The nanobody covers a largely hydrophobic patch on a DUF2922 domain-containing protein from Petrotogaceae, made of one face of a helix and the strands and loops beside it. All structures and changes in binding described here come from a computational model judging predicted interfaces, not from measurement.

Target sequence: MKRLRMKFYDPVEKKSKTISIDGVIDGLTQDDVEPVMEGLIGVLVPASSLVDEASIVETTTEEIFNLIEN

Starting nanobody (VHH): QVQLVESGGGLVQAGGSLRLSCTASGYSLDSYFMAWYRQAPGKERELVAAILSFIGTFYADSVKGRFTISRDNTKNTVSLQMDSLKPEDTAVYYCNAYVRDRETGRSRHFWGQGTQVTVSS

Numbering is sequential along each chain, with no antibody scheme. At the start, the binder's CDR1 and CDR3 lie along the target helix from P35 to L40, CDR2 reaches toward I21 and L28, and the framework covers V43 and L44. Every swap is in the binder, and each step is compared with the baseline, the best design so far.

## Step 1: F54→E, I55→F, H109→Q

Binder F54 rests on target I25, L28 and D32, I55 meets target L28, V33 and V36, and H109 hydrogen-bonds to the backbone of target G39. Swapped together, they rank worse. The model cannot place this binder reliably, so contacts offer no explanation, though a glutamate near target D32 could be repelled.

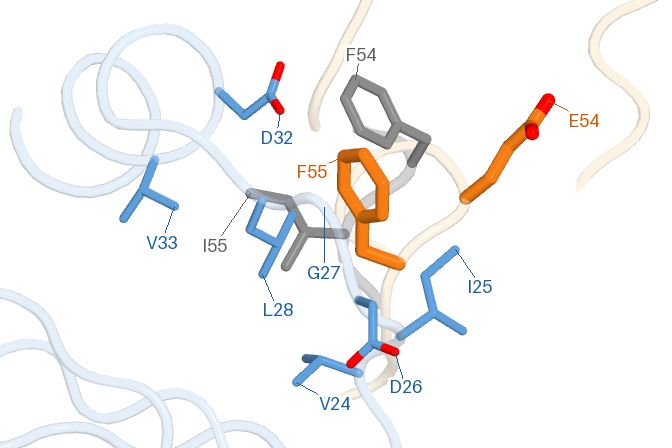
I55→F and F54→E beside target I25, L28, D32 and V33, with old side chains gray, new ones orange and target residues blue. These views use one predicted model apiece and draw its polar contacts as dashes; the text goes by what most predictions agree on, which may be fewer bonds.

## Step 2: Y32→W, T57→I, Y98→Q

Binder Y32 sits on target P35, T57 grazes target I21, and Y98 lies over target E38 and G39. The variant underperforms in silico. Again no dependable pose emerges, and no single swap can be blamed.

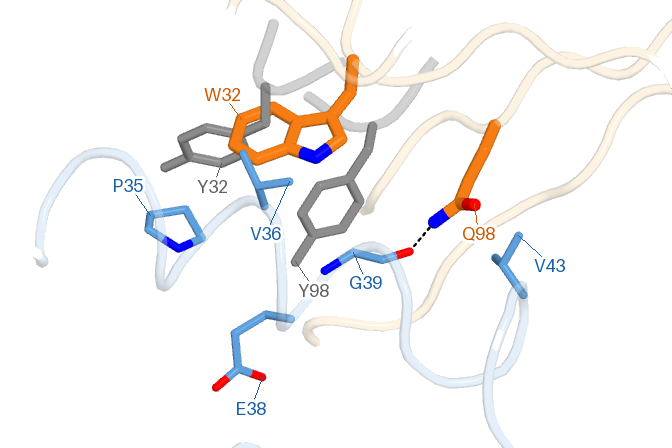
Y32→W and Y98→Q with target P35, V36, E38 and G39.

## Step 3: T57→I

Here only T57, at the fringe of target I21, changes. The ranking is essentially level, so the starting design remains the baseline. Isoleucine makes the same glancing contact, which suggests that step 2's loss involves its other swaps.

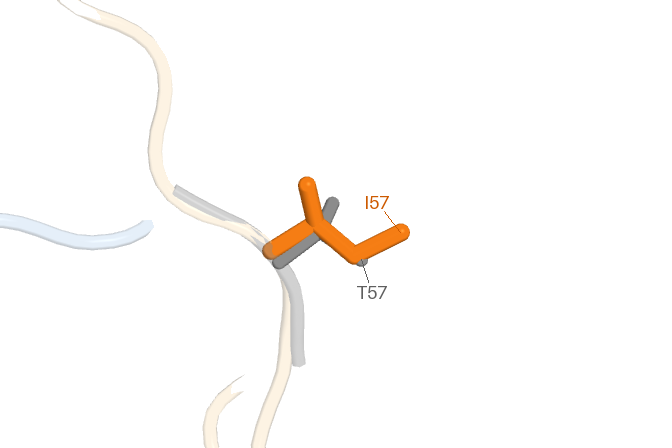
T57→I, with no target residue near enough to draw.

## Step 4: L29→G, Y32→W, F54→L

Binder L29 has no lasting contact, Y32 covers target P35, and F54 leans on target I25, L28 and D32. This combination ranks better and becomes the baseline.

W32 spans target P35 and V36, L54 only brushes its predecessor's partners, and binder I55 now reaches target L4. The indole may cover more of the helix while the smaller leucine lets CDR2 settle, but the effects cannot be separated.

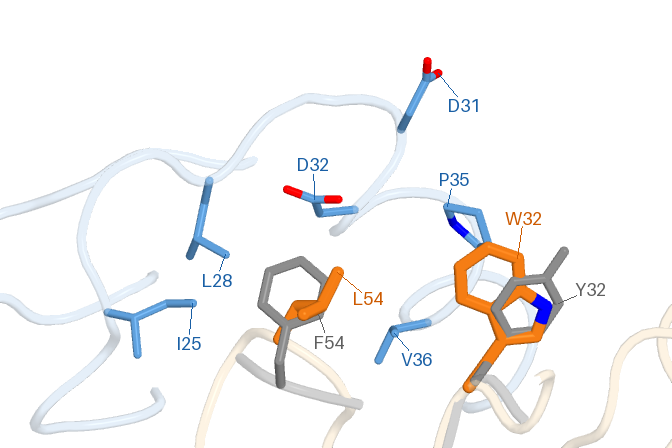
Y32→W and F54→L among target I25, L28, D32, P35 and V36.

## Step 5: F58→L

In this baseline, binder F58 lies against the target strand at I19 and I21. Leucine is expected to enhance affinity and is carried forward. It keeps the same partners, so the gain may come from fit: a smaller aliphatic side chain could nest against these isoleucines more easily than a flat ring.

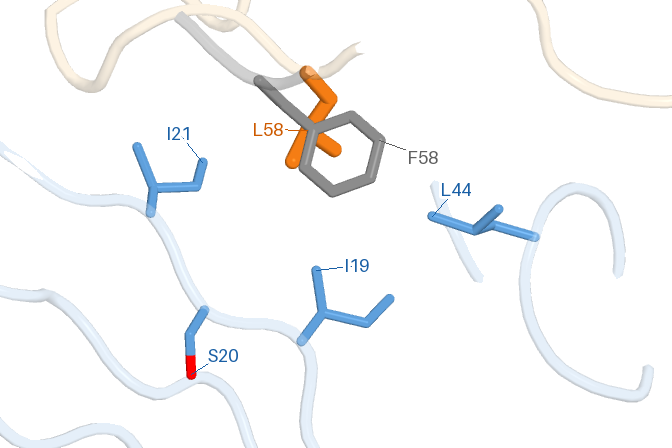
F58→L beside target I19, S20, I21 and L44.

## Step 6: V99→I

Binder V99, in CDR3, makes no persistent contact with the target. By the score, isoleucine is about equivalent, and valine stays. The longer side chain finds no partner either, which probably explains the indifference.

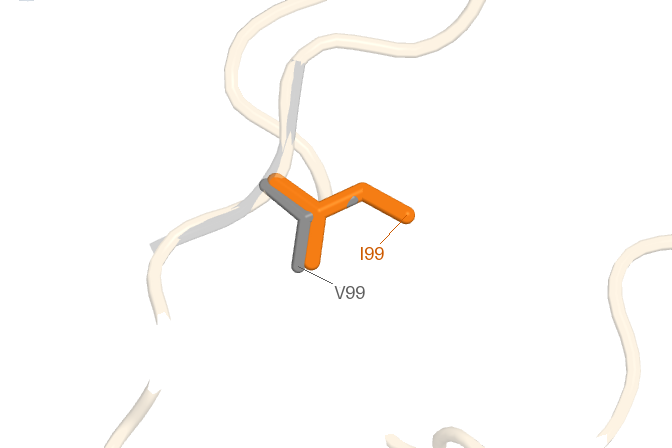
V99→I, with no target residue within drawing distance.

## Step 7: I55→L, L58→F

Binder I55 sits among target L4, I21, L28, V33 and V36, while L58 touches target I19 and I21. The new pair is inferior by the score.

L55 loses target I21, F58 trades target I19 for L44, and binder H109 slips off target V43. Undoing step 5 probably costs something by itself, leaving the effect of L55 uncertain.

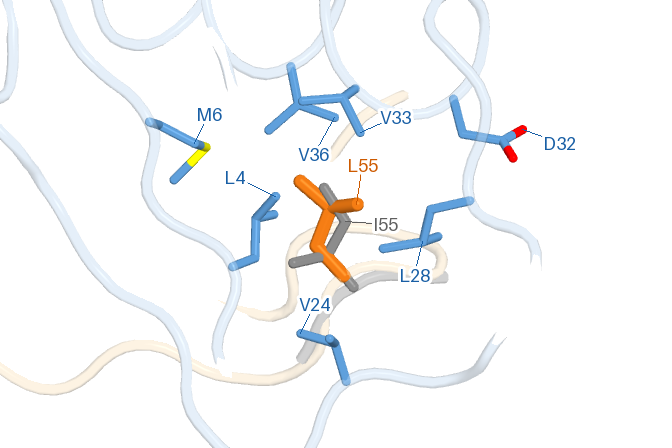
I55→L amid target L4, L28, V33 and V36.

## Step 8: L58→I

Binder L58, on target I19 and I21, gives way to its isomer. The two designs rank about equally, and leucine is retained. I58 holds only target I21, so contact with I19 appears dispensable. Aliphatic character seems to matter more here than where the side chain branches.

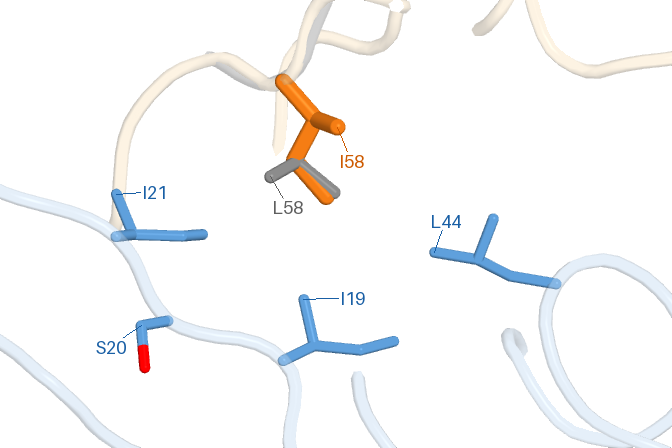
L58→I next to target I19, I21 and L44.

## Step 9: L52→Y, Y98→R

Binder L52 bridges target I21 and V36, and Y98 covers target E38 and G39. These swaps are expected to reduce affinity sharply. With no trustworthy pose, any reason is a guess: tyrosine may crowd the space between strand and helix, or arginine may be a poor substitute for a ring, even near acidic E38.

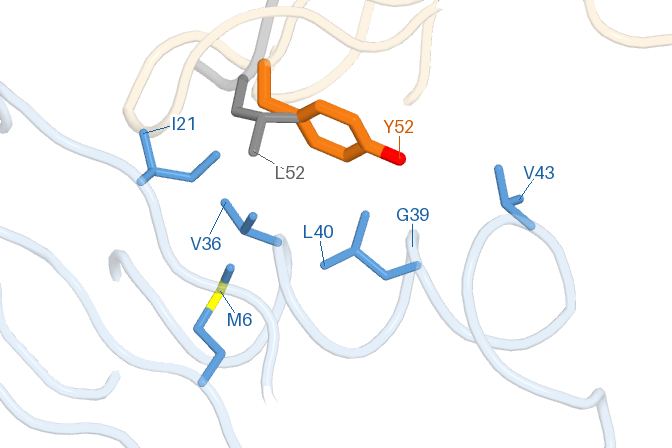
L52→Y with target M6, I21, V36 and L40.

## Step 10: F33→I, S53→R

Binder F33 presses on target V36, G39 and L40, whereas S53 has no regular partner. The variant outperforms the baseline by a wide margin in silico and replaces it.

I33 keeps the same neighbors, R53 just reaches target V36, and the binder's framework W111 gains contact with target V43. A less bulky residue at 33 may let the nanobody seat more closely, although arginine could also contribute, and neither swap is tested alone.

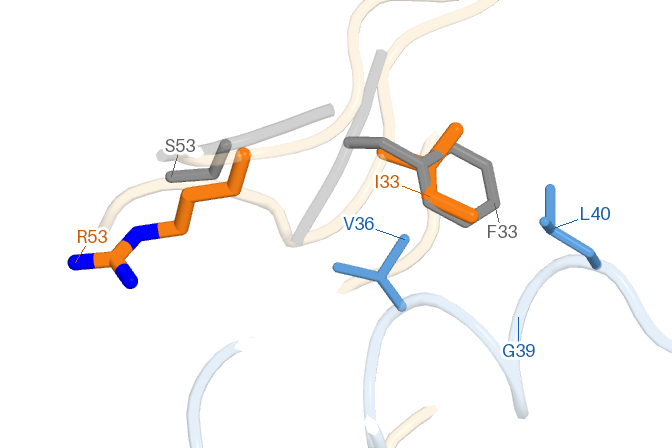
F33→I and S53→R near target V36, G39 and L40.

## Step 11: Y98→K, H109→N

Binder Y98 lies across target E38 and G39, while H109 hydrogen-bonds to the G39 backbone and touches target V43. Replacing both ranks far worse.

K98 retains only G39, with no salt bridge to E38, and N109 has no stable contact. Binder W111 also leaves V43. New contacts elsewhere, including binder R100 on target P35, apparently cannot make up for the lost rings and hydrogen bond.

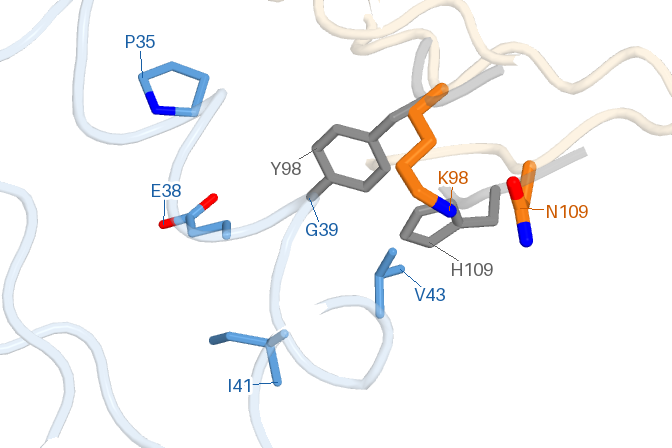
Y98→K and H109→N by target E38, G39 and V43.

## Step 12: W32→P, L54→G

Binder W32 covers target P35 and V36, and L54 now rests on target D32. The result is markedly inferior by the score.

P32 still meets both helix residues, but G54 loses D32 and merely skims target L28. Both swaps remove side-chain surface, and proline's rigidity and glycine's flexibility could also disturb the loops.

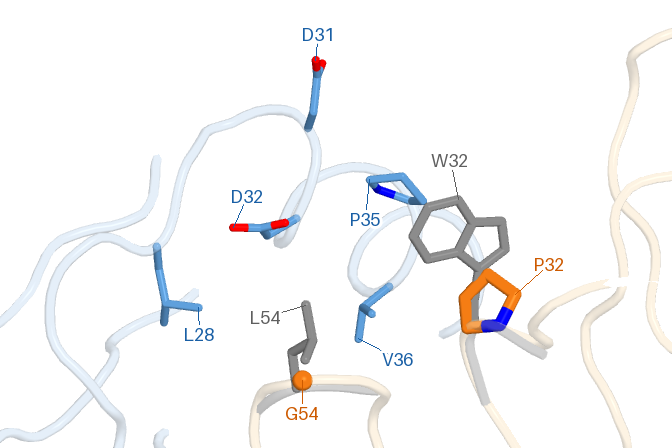
W32→P and L54→G with target L28, D32, P35 and V36.

## Step 13: W32→V, L58→Y, H109→L

Binder W32 contacts target P35 and V36, L58 the strand's I19 and I21, and H109 target G39 and V43. In silico, the triple swap underperforms heavily.

V32 keeps its partners, but Y58 shifts to target L44, L109 disengages, and binder W111 loses V43. Binder R100 gains a salt bridge to target E38 and binder L47 picks up V43, seemingly too little to offset the lost packing and backbone hydrogen bond.

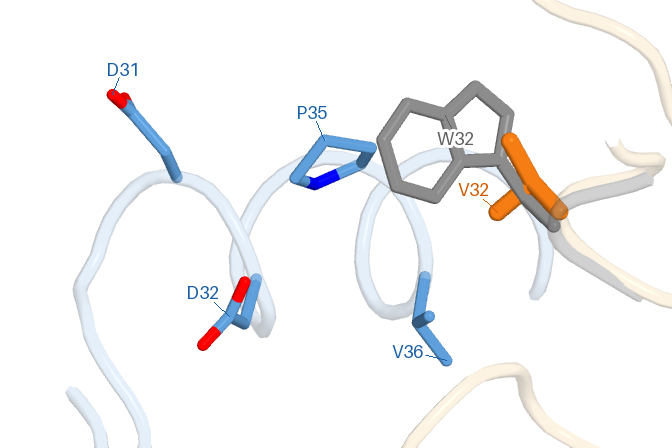
W32→V beside target D31, D32, P35 and V36.

## Step 14: L54→F, Y98→I, R106→I

Binder L54 touches target D32, Y98 sits on target E38 and G39, and R106 has no consistent contact. The design ranks far below the baseline.

F54 stays on D32 and I106 remains unengaged. I98 loses E38, however, and the unchanged binder H109 loses both its hydrogen bond and its packing. Y98 may therefore help position H109, though the accompanying swaps make this tentative.

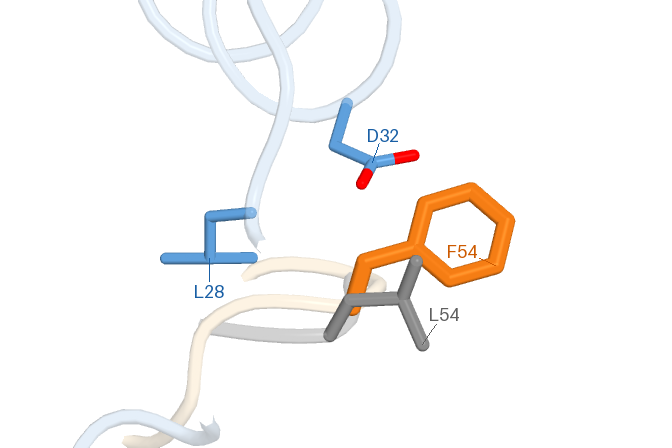
L54→F near target L28 and D32.

## Step 15: S31→A, W32→A

Binder S31 makes no sustained contact, while W32 lies on target P35 and V36. The double alanine is expected to reduce affinity. A32 still touches both residues, but binder W111 comes off target V43. A methyl group presumably buries much less of the helix than an indole does.

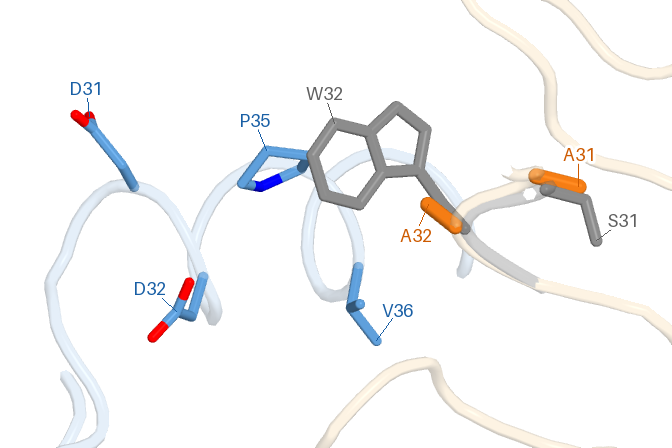
W32→A and S31→A alongside target D31, D32, P35 and V36.

## Step 16: L54→N, I55→V

Binder L54 meets target D32, and I55 links target L4 and I21 in the strands to V33 and V36 in the helix. This pair ranks worse.

N54 only grazes target I25, L28 and D32, and V55 keeps the strand contacts but loses the helix. Valine may be too short to span the pocket, and the polar asparagine may add to the cost.

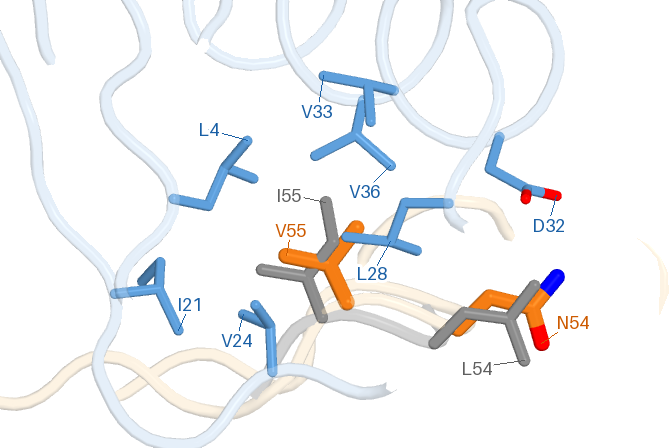
I55→V and L54→N among target L4, I21, D32, V33 and V36.

## Step 17: L52→V, R53→M, Y98→W

Binder L52 sits between target I21 and V36, R53 brushes V36, and Y98 overlies target E38 and G39. The variant is far inferior by the score.

V52 keeps its partners, M53 has none, and W98 adds target P35, as does binder R100. Meanwhile binder L54 loses target D32 and W111 loses target V43. The larger ring may tilt the binder, but a shorter residue at 52 or the missing arginine could matter as much.

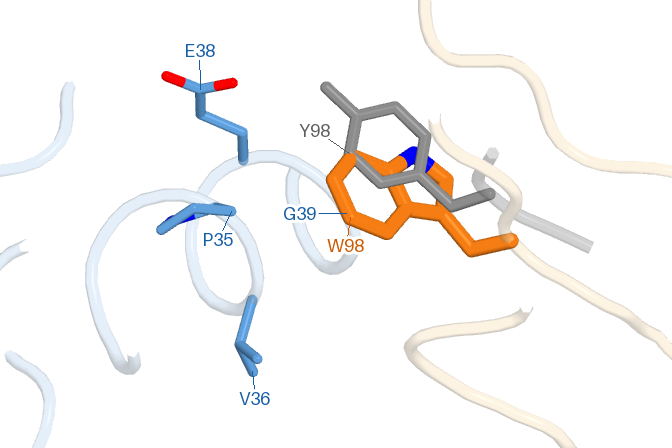
Y98→W over target P35, V36, E38 and G39.

## The best design

The baseline set in step 10 is the best overall and ranks far better than the start, with a confidently predicted interface. It carries L29→G, Y32→W, F33→I, S53→R, F54→L and F58→L.

Final sequence: QVQLVESGGGLVQAGGSLRLSCTASGYSGDSWIMAWYRQAPGKERELVAAILRLIGTLYADSVKGRFTISRDNTKNTVSLQMDSLKPEDTAVYYCNAYVRDRETGRSRHFWGQGTQVTVSS

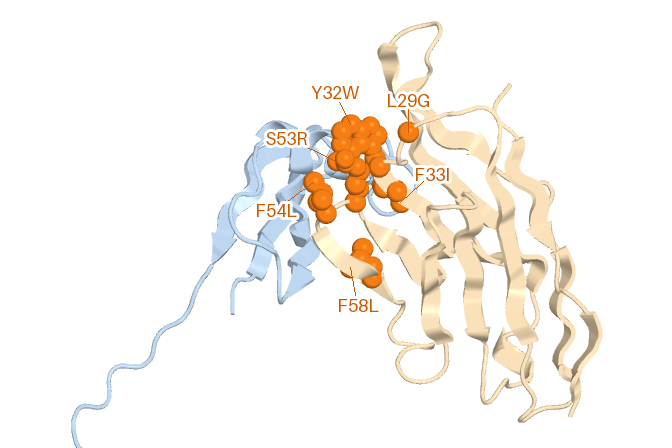
The whole final complex, with the target pale blue, the binder pale orange and side chains that differ from the start as orange spheres.

## What this target wants

The predictions favor medium-sized aliphatic side chains at the center of the interface: binder I33 on target V36, G39 and L40, L52 and I55 between strands and helix, and leucine or isoleucine at 58 on target I21. Only the preference at 58 is isolated by single swaps; the rest are inferred from combinations.

Along the helix they favor rings: binder W32 over target P35 and V36, Y98 over target E38 and G39, and H109 hydrogen-bonding to the backbone that this glycine leaves accessible. The binder's framework completes the surface, with Y37 and W111 on target V43 and L47 on target L44. Binder G29, R53 and L54 accompany predicted gains, but their own contributions are unresolved.

The predictions disfavor combinations that shrink W32, shorten I55, put aromatics at 52, 55 or 58, or replace Y98 or H109. Adding a positive charge at 98, near target E38, does not rescue such designs. The modelled interface seems to depend mainly on well-fitted hydrophobic packing with the backbone hydrogen bond intact.